Student: The target is a Rieske domain-containing protein from Gemmatimonadota, with this sequence: MSGGTREGEEREPGHAFETVAAVADLAEGSLLGVRTSAGEEICLFNFRGRVGAVHNVCTHAEFPLSDGTLLKDGTIECVWHGAQYSCLTGEVRRGPAIEPVAVYDVRVEDEKVKVRRRMP

The starting design is an 86-residue minibinder: QSFREPSLEELEDAGEYYVRDLERAWRDFKRGRISREEYERIFRRFIKFMKVVLRQIRETEDEELREELEEYNERLDEFHEEMRRQ

How does it sit on the target?

Tutor: Its N-terminal loop lies across the target's loops, with F3 and R4 against target F63, and P6 against target F63 and W80. From helix 1, L11 and A14 meet target W80, and Y18 meets target V79. Helix 2 adds V52 against target W80 and salt bridges from E38, R45 and R55 to target K72, E77 and D67, respectively. All the structures and changes in binding here come from prediction, not measurement.

Student: What does the substitution P6->F do in the binder's loop?

Tutor: It weakens the modelled interaction. Proline nestles against target F63 and W80, whereas the phenylalanine candidate cannot be placed reliably. Proline restricts the backbone and offers a compact nonpolar surface, and either property may matter here.

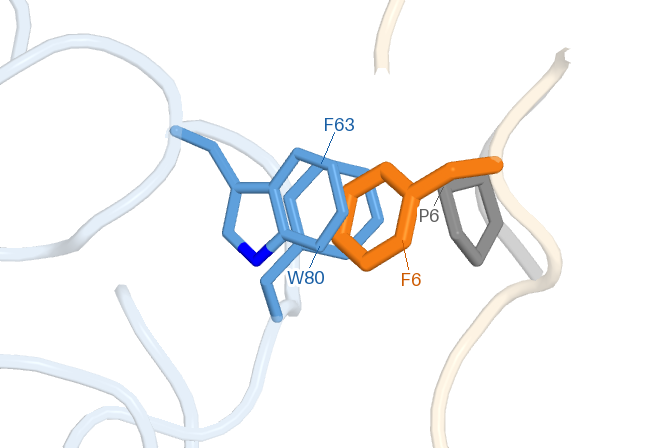
P6->F laid onto the earlier pose beside target F63 and W80, with the old side chain gray, the new one orange and target residues blue. In every panel, a dashed line is a polar contact in that particular model; the text goes by what most predictions agree on, which may be fewer bonds.

Student: What about R55->Y in helix 2?

Tutor: The modelled interaction gets weaker. R55 forms a salt bridge with target D67, and with tyrosine the binder's position becomes uncertain. A neutral ring cannot supply that charge pairing, which is a likely reason.

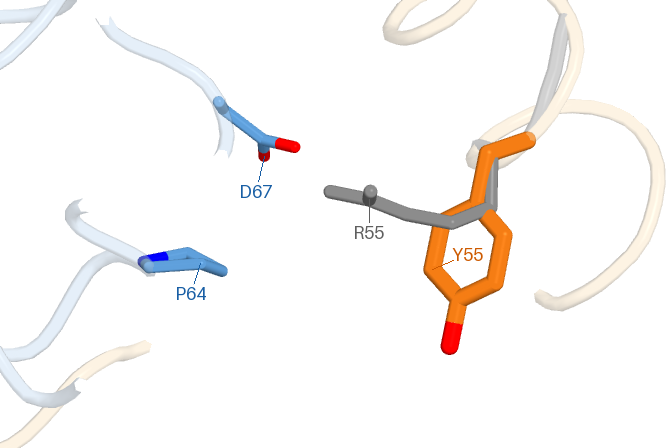
R55->Y laid onto the earlier pose, with target P64 and D67.

Student: And P6->D?

Tutor: Predicted binding is weaker, and no dependable pose emerges. Aspartate would put a negative charge against the aromatic rings of target F63 and W80. Like phenylalanine, it also gives up proline's hold on the backbone.

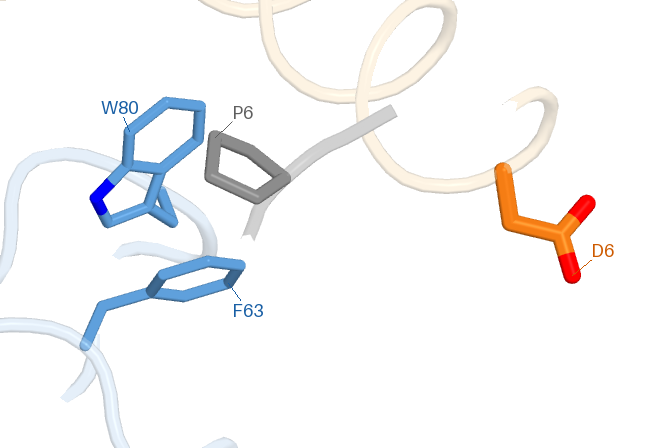
P6->D laid onto the earlier pose, with target F63 and W80.

Student: How does F49->L in helix 2 fare?

Tutor: The result is a weaker modelled interaction, with no trustworthy placement. F49 only grazes target V79, so that contact explains little. The larger ring may help support the binder's own structure, but that is a guess.

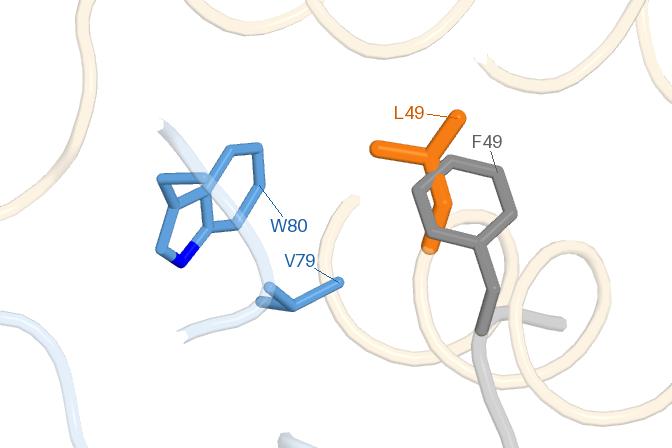
F49->L, with target V79 and W80.

Student: What happens with Y18->T in helix 1?

Tutor: The modelled interaction gets much stronger. Tyrosine rests on target V79, while the smaller threonine only brushes V79 and W80, and the binder shifts. Its F3 leaves target N56, V57 and F63 and picks up G33 and V34, and its S2 gains a backbone hydrogen bond to target R35. Removing the bulky ring plausibly lets the binder settle into a better fit. This candidate becomes the working design.

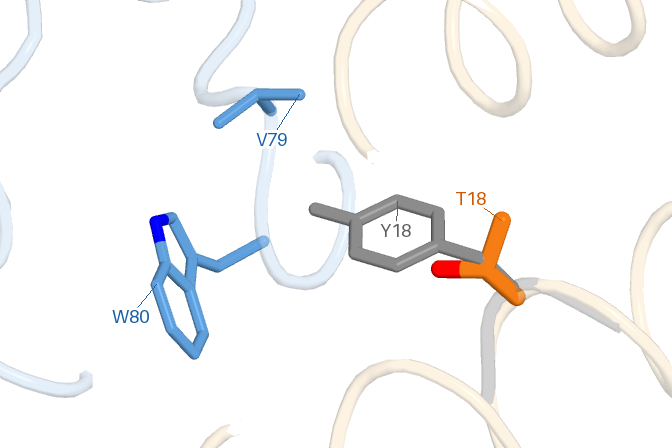
Y18->T, with the old binder laid onto the new pose and target V79 and W80 drawn.

Student: What does P6->F do on this background?

Tutor: It leaves the modelled interaction much weaker. Phenylalanine keeps target F63 and reaches P64, but loses W80. The binder's S2 also loses its hydrogen bond to target R35, and its R4 comes away from target E62 and F63. That suggests the replacement disturbs the surrounding loop.

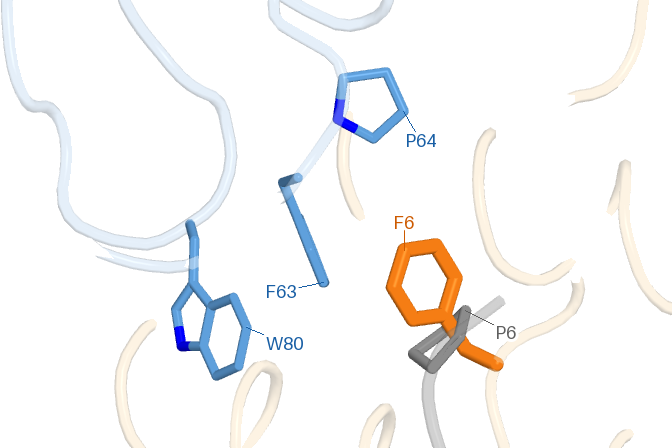
P6->F, with target F63, P64 and W80.

Student: And F3->R, in the same loop?

Tutor: Modelled binding weakens. The phenylalanine ring covers target G33, V34, R35, E41 and P64, and arginine trades that for a salt bridge with E41. The binder also loses the S2 hydrogen bond, the contact of R4 with target E62, and a salt bridge that E38 now makes with target R94. The new charge pair apparently cannot make up for all that.

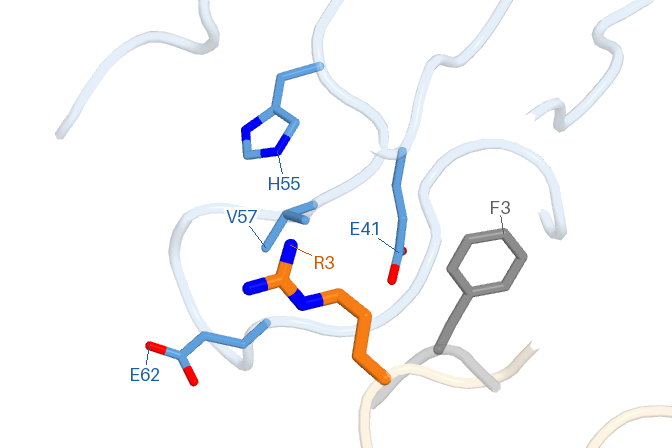
F3->R, with the old binder laid onto the new pose and target E41, H55, V57 and E62 drawn.

Student: What comes of E38->Q in helix 2?

Tutor: A much weaker modelled interaction, with the binder's placement in doubt. Glutamine is nearly the same size as glutamate but is uncharged, so it cannot form the salt bridge with target R94. That points to the negative charge as the useful feature.

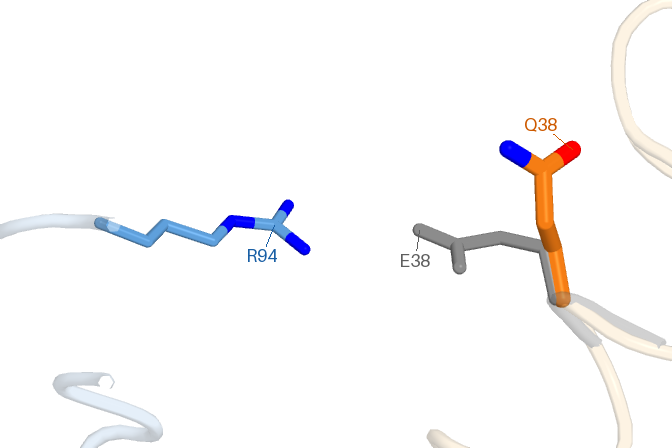
E38->Q laid onto the earlier pose, with target R94.

Student: How about R4->M?

Tutor: The modelled interaction becomes far weaker. R4 lies along target E62 and F63, while the methionine candidate has no reliable pose. Methionine keeps a long, flexible chain, so the missing piece may be arginine's flat, positive tip, which suits an acidic and an aromatic neighbour.

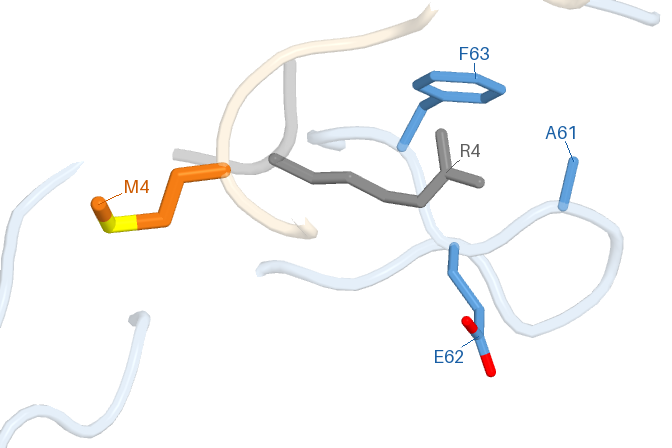
R4->M laid onto the earlier pose, with target A61, E62 and F63.

Student: What is the effect of D13->E in helix 1?

Tutor: It strengthens the modelled interaction. Aspartate has no consistent contact with the target, but glutamate leans against target H81 and hydrogen bonds to it. The extra methylene presumably gives the same acidic group the reach it needs. E13 joins T18 in the working design.

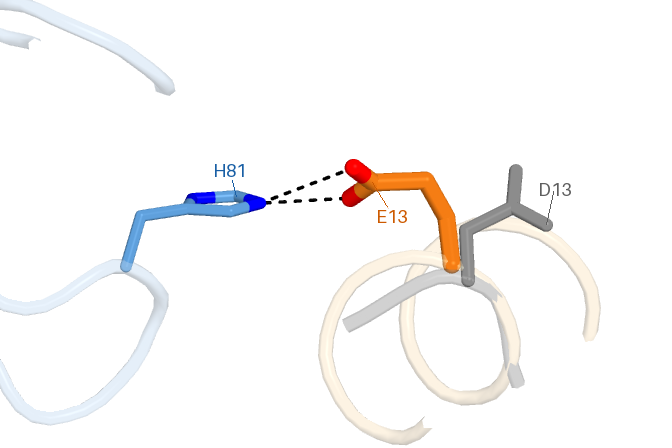
D13->E, with target H81.

Student: With E13 in place, how does P6->F fare?

Tutor: Predicted binding is far weaker. Phenylalanine keeps target F63 and W80 and adds P64. The binder's K48 and F49 also gain target V79, and its V52 gains F63. However, E10 separates from target F63, and E13 no longer rests against target H81. The bulkier ring may tilt helix 1 away, so added contacts need not mean a better fit.

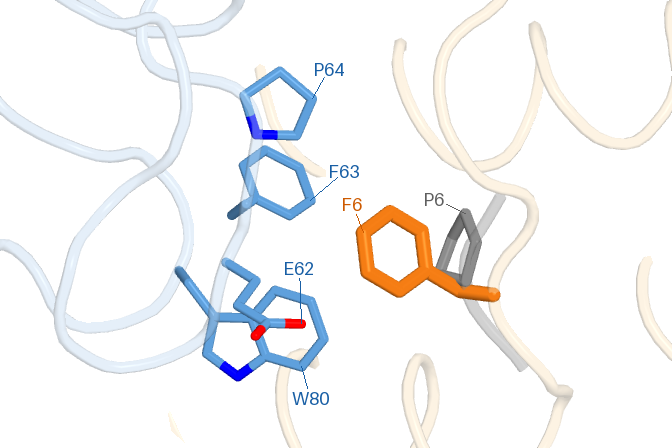
P6->F, with target E62, F63, P64 and W80.

Student: What about K48->P in helix 2?

Tutor: The modelled interaction weakens sharply. Lysine lies against target G68 and hydrogen bonds to its backbone. Proline makes no lasting contact, and the binder adopts a different pose. Proline also lacks the backbone hydrogen a helix relies on, so it may distort helix 2 besides removing that bond.

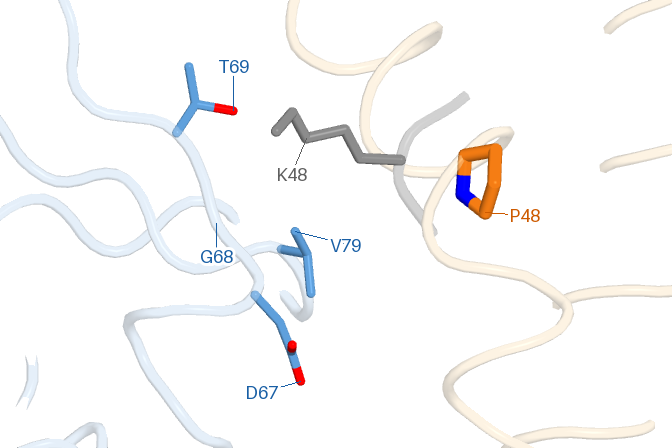
K48->P, with target D67, G68, T69 and V79.

Student: And E10->I in helix 1?

Tutor: The modelled interaction is much weaker. Both side chains touch target F63, and the binder's R4 even gains a salt bridge with target E62, so the contacts do not explain the drop. A more hydrophobic residue beside an aromatic ring is no guarantee of improvement.

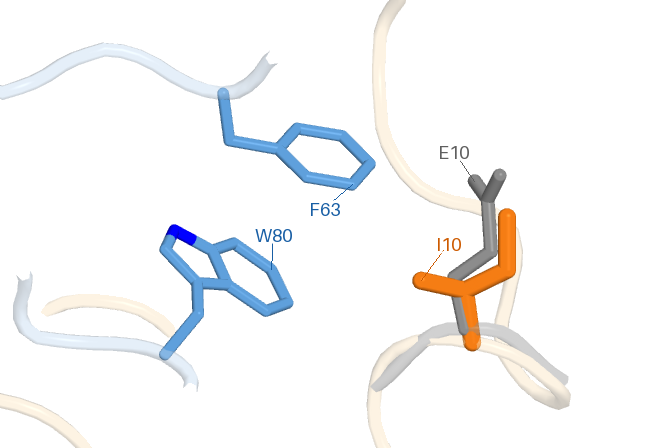
E10->I, with target F63 and W80.

Student: What does L54->K do in helix 2?

Tutor: The modelled interaction gets stronger. Neither side chain is in regular contact with the target, but the binder's A14 gains target H81, and its K48 gains a hydrogen bond to target T69. The effect seems indirect, perhaps a small adjustment in how the helices sit. The working design takes on K54.

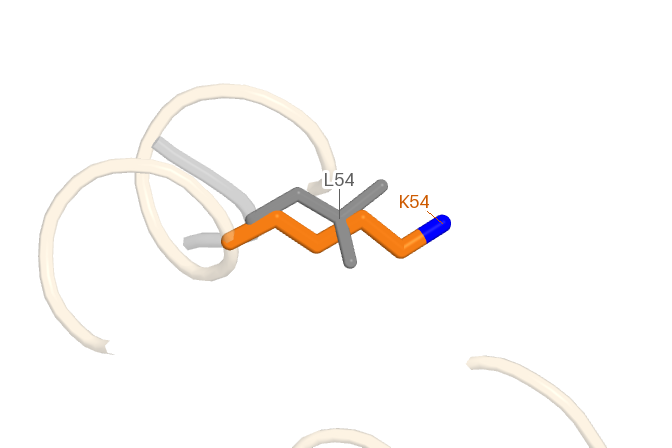
L54->K, with no target residue close enough to be drawn.

Student: How does E38->F turn out?

Tutor: Modelled binding is much weaker, and the pose is unresolved. An aromatic ring can in principle stack against arginine, but it cannot keep glutamate's salt bridge with target R94. As with glutamine, losing the charge is the likely cause.

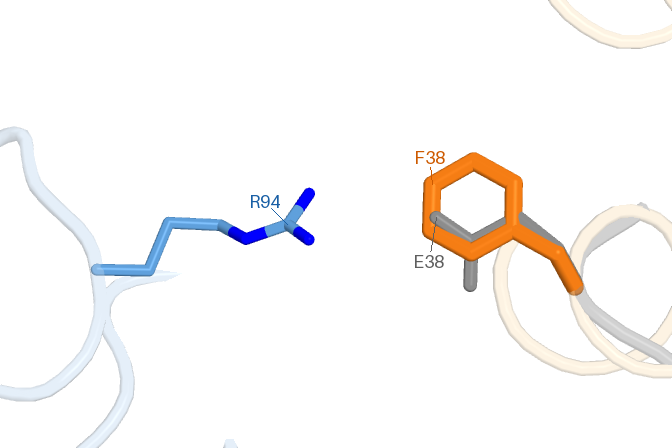
E38->F laid onto the earlier pose, with target R94.

Student: And S2->R, near the N-terminus?

Tutor: The modelled interaction is essentially unchanged. Serine only skims target R35 and E41. Arginine makes fuller contact with both, but brings its positive charge close to R35, and the binder's V52 loses target D67. The gains and costs may cancel, and the working design keeps serine.

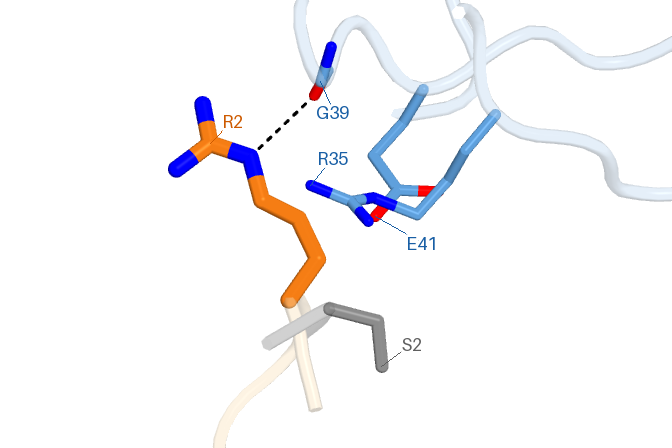
S2->R, with target R35, G39 and E41.

Student: Which design is best overall?

Tutor: The one carrying D13->E/Y18->T/L54->K, whose modelled interaction is much stronger than the starting design's and whose interface is predicted with confidence. Its sequence is: QSFREPSLEELEEAGEYTVRDLERAWRDFKRGRISREEYERIFRRFIKFMKVVKRQIRETEDEELREELEEYNERLDEFHEEMRRQ

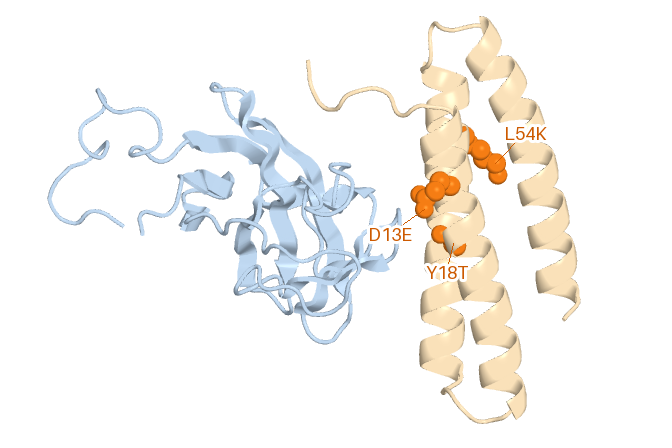
The whole final complex, with the target pale blue, the binder pale orange and the side chains that differ from the start as orange spheres.

Student: So what does this target want from a binder?

Tutor: The predictions favor close coverage of target F63, W80 and H81. In the binder's loop, that means an aromatic F3, which in the final pose again meets target N56, V57 and F63, along with arginine at 4 and a compact, rigid proline at 6. Binder L11, A14, F49 and V52 give target W80 a nonpolar surface, while glutamate at 13 reaches target H81. The predictions also prefer a small threonine at 18, glutamate at 10 and lysine at 54, though the last two lack a direct explanation.

Around that centre, they favor matched polar partners on helix 2: an acidic E38 for target R94, a basic R55 for target D67, and K48 for hydrogen bonds to target G68 and T69. Binder R41 pairs with target E77 and R45 bonds to the backbone of target V79, although neither is varied here. The predictions argue against neutralizing positions 4, 38 or 55, putting bulk or charge at 6, giving up the rings at 3 or 49, and placing proline in helix 2 at 48.